The target was ferredoxin from Cyanobacteriota.

Target sequence: MKTYQIELVNRNNFTLNVAADKYILDAVEAAGVKLPVGCRYGACITCAARILSGEVEQTKAIALKPQQAAKGYVLLCIATPRSDCKFEVGVECQKELYVNPFISYQRTVIS

Starting minibinder sequence: QDLFDEILEEAKKMKELPKKEMAEIMKKYPAIAEFHSQVNYYKNANNLKPDDPEFILYMREYFKKDESLFKNIPKKYLIKMIKFQLQ

Backbone model:
């Protein structure tokens, strides 16, 4: 099976090889990196990351709006690589996905 | 007794809910998917645990702010929505 290099730029440029038929989140977790996870079935956006370069297949990303996908958001729990990719990952890359009236009540910096 | 408190009490009694079942509920009810994503974002951004009072309060306020979004969803699915967050 073809494998691609995946780089997590905001995790000290951590890299790993991921097969084209494997979910990126599963591979990242197997390598010991903890990332946001929710349903694992593309029905929520909790696992969203931002692709900086490369291509993925994520047809199962039902919860991701077309505009969000166009901005480079990827649901890592059901995304498989189609090239070498670079991602921003974690809650710190998700801020613009969430607009709600409680933003003014946040007491901590999104890490 | 408000509706969220009733749902929370019922959710605490419920057995573990599989992720696959919850995903099907989220596909069926977009308001539940949005609730799930939003409250998890808050929890993760603030390093809260599922049982932290601040997280419970946030879920309550989110639910009550737009309670009409949940009006046409059967109560059993709202209970599951909250249960999934508590596990």
């Amino acid at each position: 099976m073809k494998t691609y290099q995946i780089e997590l730029v905001n995790r000290n440029n951590f890299t790993l090889n991921v097969a084209a038929d494997k979910y990126i989140l599963d591979a990242v977790e197997a390598a010991g990196v903890k990332l946001p996870v929710g349903c694992r079935y593309g029905a929520c956006i909790t696992c969203a990351a931002r692709i900086l370069s490369g291509e993925v297949e994520q047809t199962k990303a039902i919860a991701l709006k077309p505009q969000q996908a166009a901005k480079g958001y990827v649901l890592l729990c059901i995304a498989t690589p189609r090239s070498d990719c670079k991602f921003e990952v974690g809650v710190e890359c998700q801020k613009e996905l969430y607009v709600n009236p409680f933003i003014s009540y946040q007491r901590t910096v999104i890490s | 007794q408000d509706l969220f408190d009733e749902i929370l009490e019922e959710a605490k009694k419920m057995k573990e809910l599989p992720k696959k079942e919850m995903a099907e509920i989220m596909k069926k009810y977009p308001a539940i998917a949005e609730f799930h994503s939003q409250v998890n974002y808050y929890k993760n951004a603030n390093n809260l645990k599922p049982d932290d009072p601040e997280f419970i309060l946030y879920m309550r306020e989110y639910f009550k702010k737009d309670e009409s979004l949940f009006k046409n969803i059967p109560k059993k699915y709202l209970i599951k929505m909250i249960k999934f967050q508590l596990q």

All structures and outcomes described here were computed predictions, and none was confirmed by experiment.

The first swap, S37L, was a large predicted loss for binding relative to the starting design. Ser37, on the binder's third helix, had hydrogen-bonded to the backbone of target Ile45, rested against target Tyr98 and bonded to that tyrosine through its own backbone. With leucine, the binder could not be placed reliably on the target. A leucine side chain cannot form hydrogen bonds, so it plausibly left the target backbone without a polar partner.

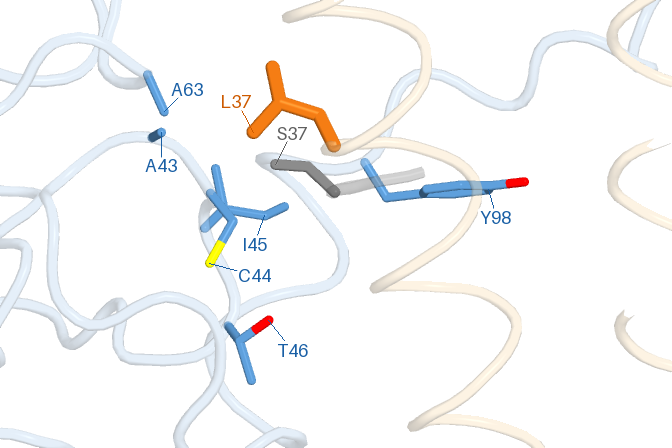
Binder swap S37L, with the old side chain in gray, the new one in orange and target residues, including Ile45 and Tyr98, in blue. Here and below, any dashes link polar atoms that lie close in one sampled model; only those that persist from model to model count as bonds in the text.

A23Y likely made the design a much looser binder than the starting sequence. Ala23, on the binder's second helix, had sat against target Tyr41, and the variant had no dependable bound arrangement. Alanine lets a helix approach an aromatic ring closely, and a second ring may have been too bulky for that space.

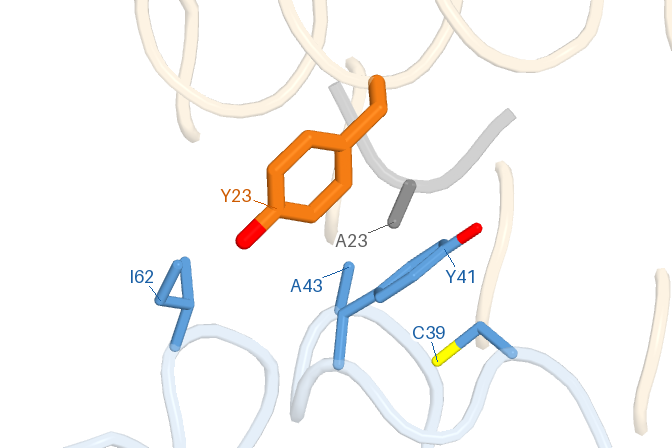
Binder swap A23Y beside target Cys39, Tyr41, Ala43 and Ile62.

For the Y42N variant, binding to the target probably deteriorated sharply. Binder Tyr42, on the third helix, had only grazed target Tyr105, yet with asparagine the docking became uncertain. So faint a contact did not explain so large a loss.

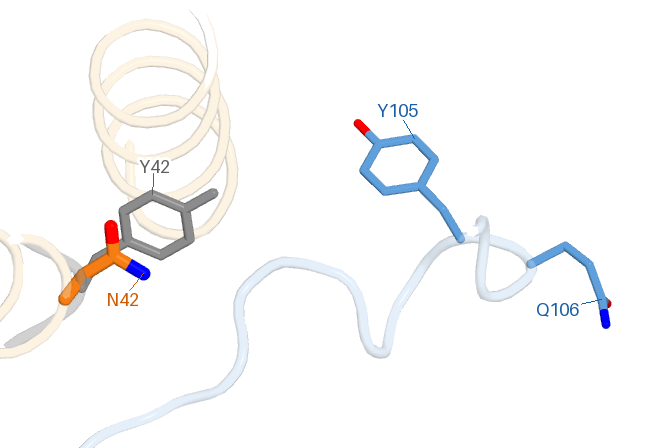
Binder swap Y42N near target Tyr105 and Gln106.

Relative to the best design so far, still the starting one, Y41Q greatly weakened the predicted association. The binder's own Tyr41, on the third helix, had lain across target Val91, Gln94, Lys95 and Tyr98. Glutamine gave no trustworthy complex. A flexible, polar amide was presumably a poor substitute for a broad ring that could cover the nonpolar parts of these side chains.

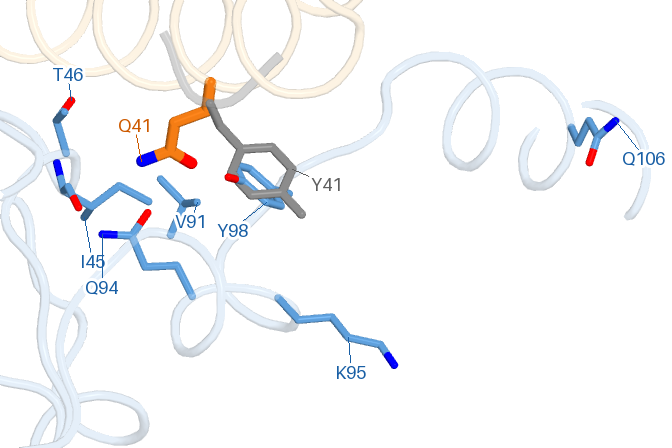
Binder swap Y41Q with target residues including Val91, Gln94, Lys95 and Tyr98.

With S37T, predicted binding went down. The hydrogen bonds from binder Ser37 to target Ile45 and Tyr98 could not be followed in the variant, because its placement was uncertain. Threonine keeps the hydroxyl but adds a methyl group close to the backbone. That branch is less comfortable in a helix and may have turned the hydroxyl away from its partner.

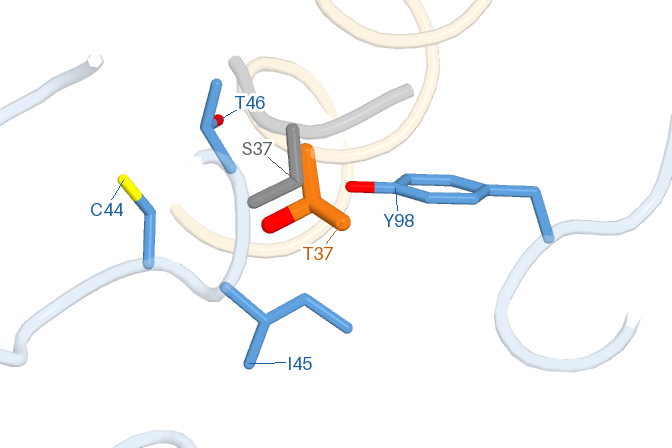
Binder swap S37T beside target Cys44, Ile45, Thr46 and Tyr98.

Once Y41F was in the sequence, the expected affinity was far lower. Phenylalanine retained the ring that binder Tyr41 had laid against target Val91, Gln94, Lys95 and Tyr98, but no convincing complex emerged. This suggested that the hydroxyl mattered, although no hydrogen bond from it to the target had been seen, and the contacts left its role unexplained.

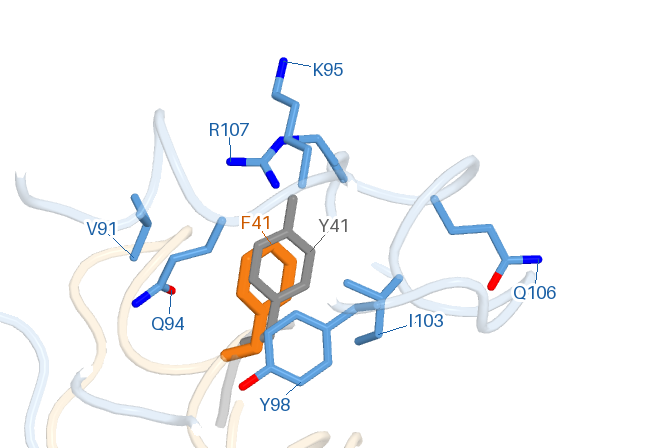
Binder swap Y41F among target residues including Val91, Gln94, Lys95 and Tyr98.

N40F was a loss for modelled binding. Asn40, on the binder's third helix, had made only glancing contact with target Thr46, and the phenylalanine variant could not be docked with any certainty. A light contact need not mean there is a pocket to fill, and the large nonpolar ring may simply have lacked room.

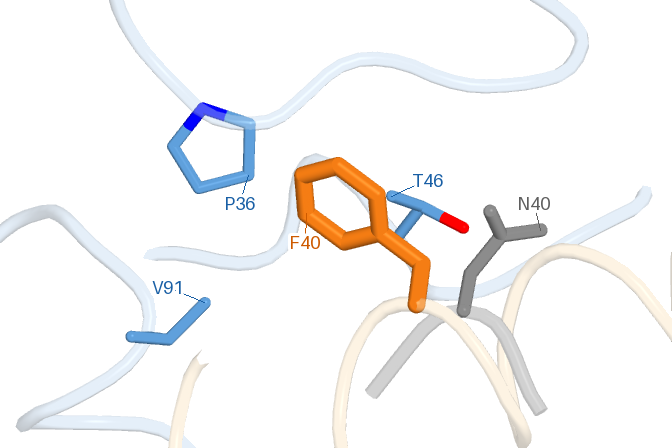
Binder swap N40F near target Pro36, Thr46 and Val91.

Y41L likely made the binder looser than the best design so far. Leucine kept the tyrosine's contacts with target Gln94 and Tyr98 but exchanged Val91 and Lys95 for Ile45 and Leu97, and the binder shifted. Binder Glu34 gained a salt bridge to target Lys65, binder Ser37 settled against target Ile45, and binder Gln38 hydrogen-bonded to the backbone of target Leu97. Meanwhile, binder Lys19 lost its hydrogen bond to target Gly38 and moved away from Arg40. The new contacts apparently did not repay the losses, and the starting design remained the reference.

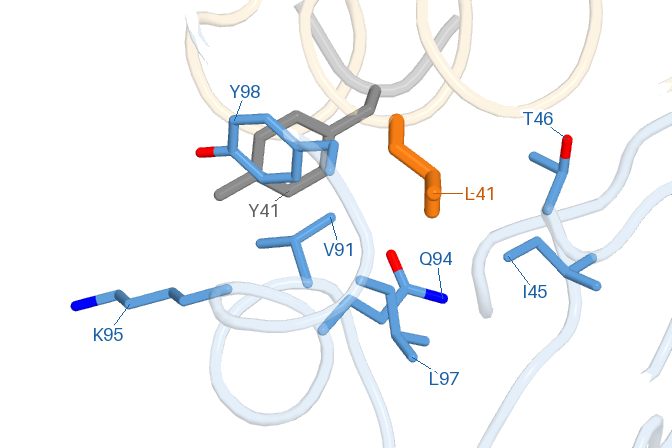
Binder swap Y41L with target residues including Ile45, Gln94, Leu97 and Tyr98.

For the variant combining E34D and L57R, binding probably improved, and both swaps were carried forward. Neither binder position 34, on the third helix, nor 57, on the fourth, touched the target consistently before or after, although the binder shifted its seating. One swap shortened an acidic side chain, and the other replaced a hydrophobic one with a positive charge. The contacts did not explain the gain, and neither swap could be credited alone.

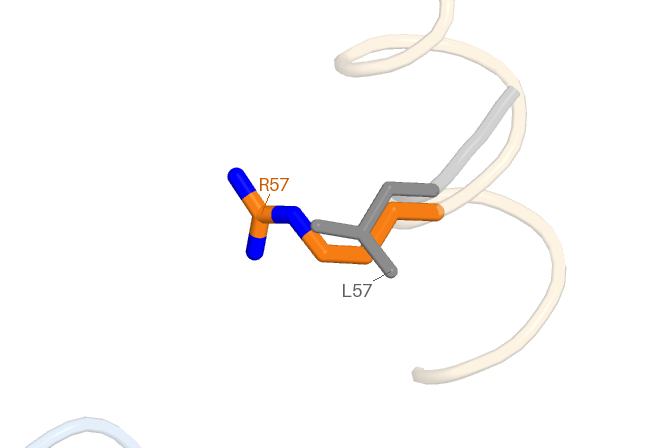
Binder swap L57R, with no target residue close enough to be drawn.

Relative to the new best design so far, K19F with K20N weakened the computed association. On the binder's second helix, Lys19 had hydrogen-bonded to the backbone of target Gly38, despite lying near the positive charge of target Arg40. Phenylalanine removed that repulsion and lay along the target loop from Gly38 to Tyr41, but gave up the hydrogen bond. Binder Asn20 touched target Tyr41, as Lys20 had. The lost bond may have outweighed the added packing, though either swap could have been responsible.

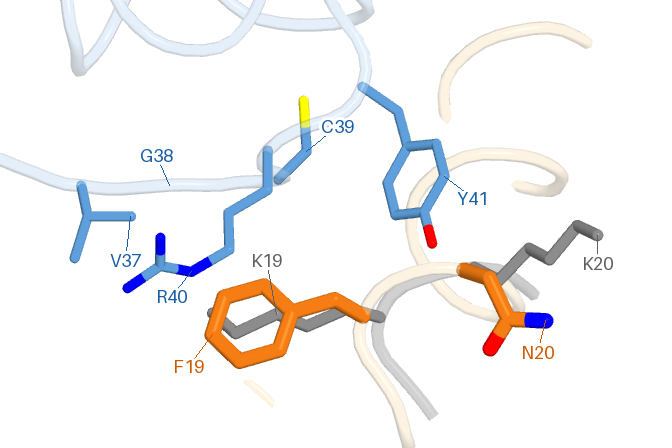
Binder swaps K19F and K20N along target Val37, Gly38, Cys39, Arg40 and Tyr41.

With K19S, predicted binding went down steeply. Serine also removed the charge near target Arg40, yet the binder no longer had a well-defined position. The short side chain probably could not reach the backbone of target Gly38 as lysine had. Like charges side by side were evidently not reason enough to replace a residue.

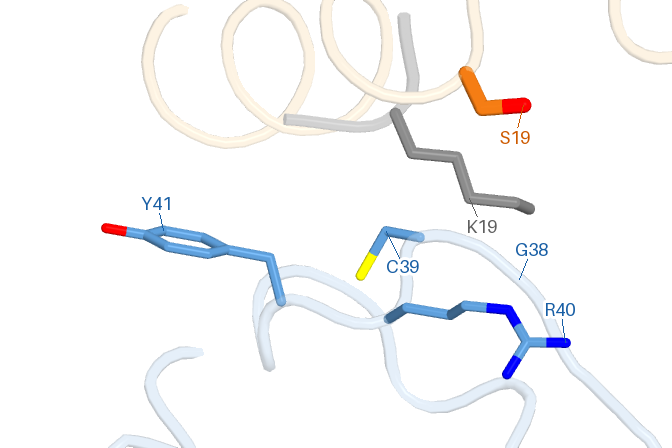
Binder swap K19S beside target Gly38, Cys39, Arg40 and Tyr41.

Once A45V was in place, the modelled affinity was lower. Ala45, on the binder's third helix, had just brushed target Val91, whereas valine pressed against it. The fuller hydrophobic contact did not account for the loss; crowding or valine's weaker preference for helices may have done so.

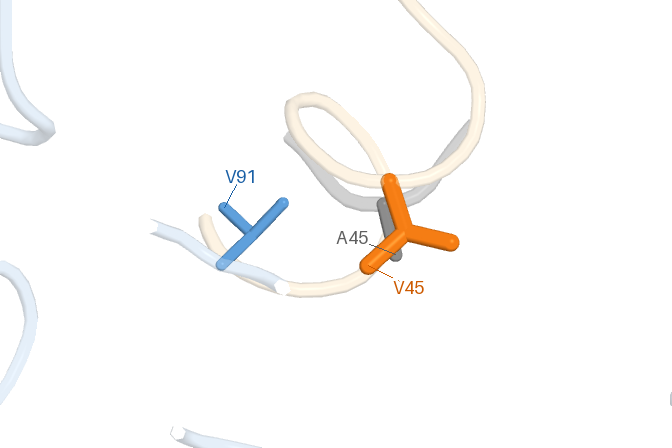
Binder swap A45V next to target Val91.

M26V together with Q38L was a large loss for predicted binding. Binder Val26, on the second helix, kept methionine's contact with target Ala43, while binder Leu38, on the third, kept target Tyr98 and added Phe102. Elsewhere, binder Asn40 gained a hydrogen bond to target Thr46, and binder Phe84 met target Cys39. However, binder Lys19 lost its bond to target Gly38, binder His36 left target Cys44, and binder Tyr41 left target Lys95. These indirect losses may have been decisive, but could not be assigned to either swap.

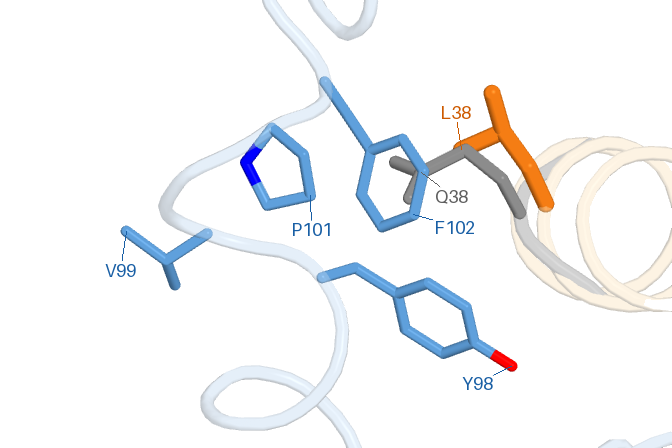
Binder swap Q38L near target Tyr98, Val99, Pro101 and Phe102.

K65A likely made the binder tighter than the best design so far, and it was kept alongside E34D and L57R. Lys65, on the binder's fourth helix, had only skimmed target Ile103, and alanine made no persistent target contact in this variant. Removing a flexible, charged side chain from beside a hydrophobic residue may have helped, as may alanine's liking for helices, but no new contact explained the gain.

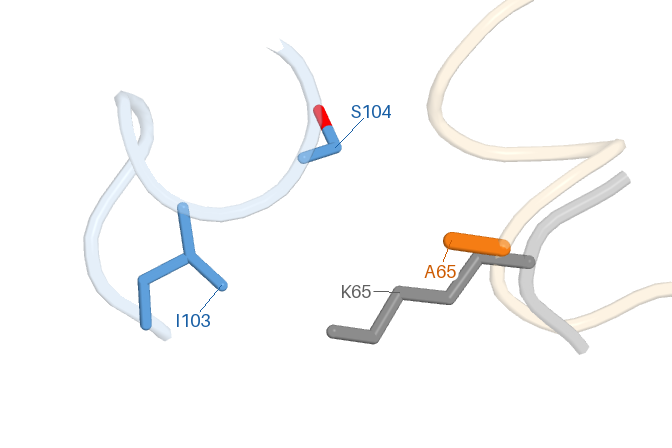
Binder swap K65A near target Ile103 and Ser104.

For the K20V variant, binding probably deteriorated. Valine still touched target Tyr41, as the lysine had, but binder Lys19 no longer leaned on target Arg40, and binder Met26 lost target Ala43. The short, branched side chain may have altered how the second helix met the target loop, at its neighbours' expense.

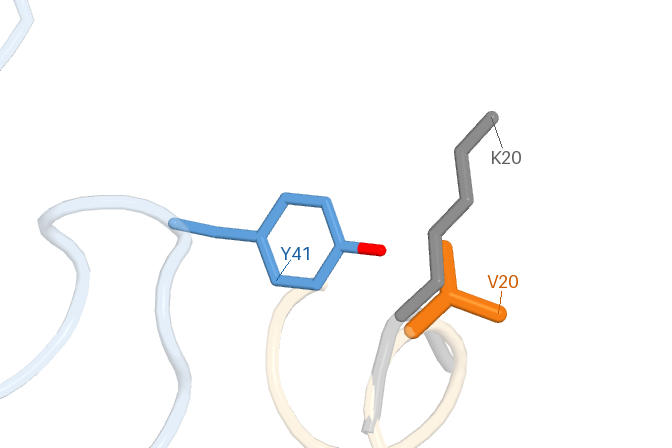
Binder swap K20V against target Tyr41.

Relative to the best design so far, A23F with A45I greatly weakened the modelled association. Binder Ala23 had nestled against target Tyr41, and binder Ala45 had lightly touched target Val91; with both enlarged, no reliable complex was found. Their effects could not be separated, but the result agreed with A23Y and A45V in suggesting that these positions suited small side chains.

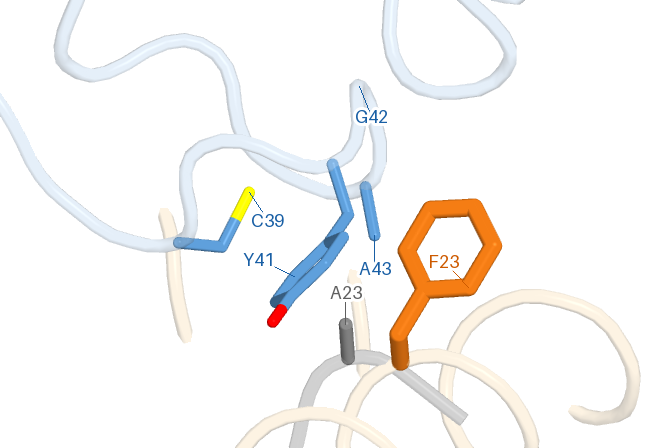
Binder swap A23F beside target Cys39, Tyr41, Gly42 and Ala43.

With S37N, predicted binding went up, and the swap was retained. Asparagine preserved serine's hydrogen bonds and packing with target Ile45 and Tyr98, and also reached target Cys44. Binder Lys19 and Ala23 gained contact with target Cys39, and binder Met26 with target Cys44, while binder Gln38 left target Tyr98. Leucine, similar in size, and threonine, also polar, had both fared worse than serine. The site therefore seemed to reward hydrogen bonding combined with suitable shape and reach.

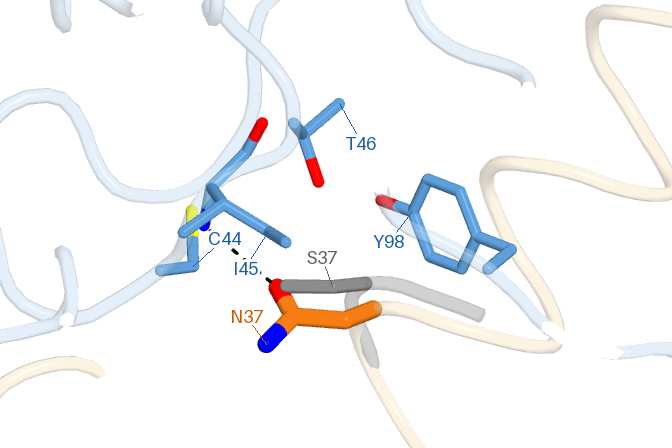
Binder swap S37N beside target Cys44, Ile45, Thr46 and Tyr98.

Once M26W and R57V were in the sequence, the expected affinity was much lower. Binder Met26 had fitted against target Cys39, Ala43 and Cys44, whereas binder Arg57 had no lasting target contact. The variant's position on the target was unresolved. Rigid tryptophan may not have fitted where flexible methionine did, but Arg57 had been part of an earlier gain, so its removal could also have contributed.

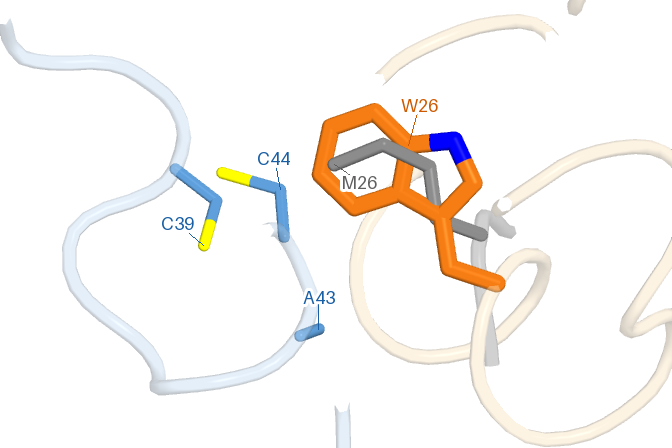
Binder swap M26W near target Cys39, Ala43 and Cys44.

The best design overall carried E34D, S37N, L57R and K65A. It was predicted to bind far better than the starting design, and its interface was modelled with confidence.

Final sequence: QDLFDEILEEAKKMKELPKKEMAEIMKKYPAIADFHNQVNYYKNANNLKPDDPEFIRYMREYFKADESLFKNIPKKYLIKMIKFQLQ

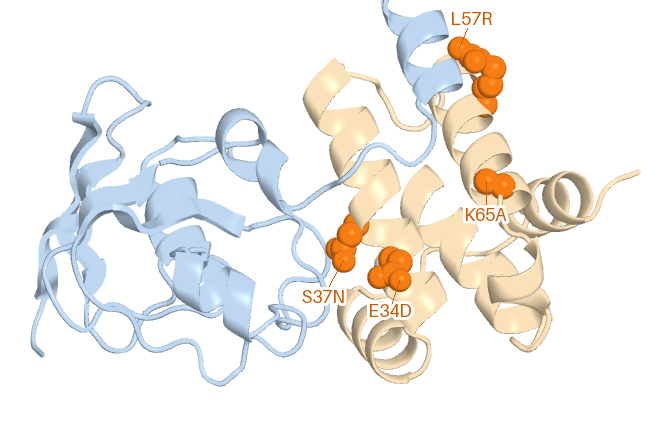
The whole final complex, with the target in pale blue, the binder in pale orange and the side chains changed by E34D, S37N, L57R and K65A as orange spheres.

Taken together, the predictions favored a binder whose second helix lay closely along the target loop from Gly38 to Cys44. There, the binder was best served by Lys19 bonding to the target backbone, a long Lys20 and a small Ala23 against target Tyr41, and a flexible, hydrophobic Met26 against target Cys39, Ala43 and Cys44. On the binder's third helix, they favored a polar Asn37 linking target Ile45 and Tyr98, and specifically tyrosine at position 41, covering target Val91, Gln94, Lys95 and Tyr98. At the margins, they preferred binder Asp34 and Arg57 as a pair, Ala45, and Ala65, which in the final complex touched target Phe102.

The predictions disfavored enlarging binder positions 23, 40 and 45, placing leucine or threonine at 37, and every replacement tried for binder Lys19, Lys20, Tyr41 and Tyr42. Changes to binder Met26 also fared badly, though only in combination with other swaps. Added hydrophobic contact was not enough on this target: the favored designs kept the hydrogen bonds to the backbone of target Gly38 and Ile45.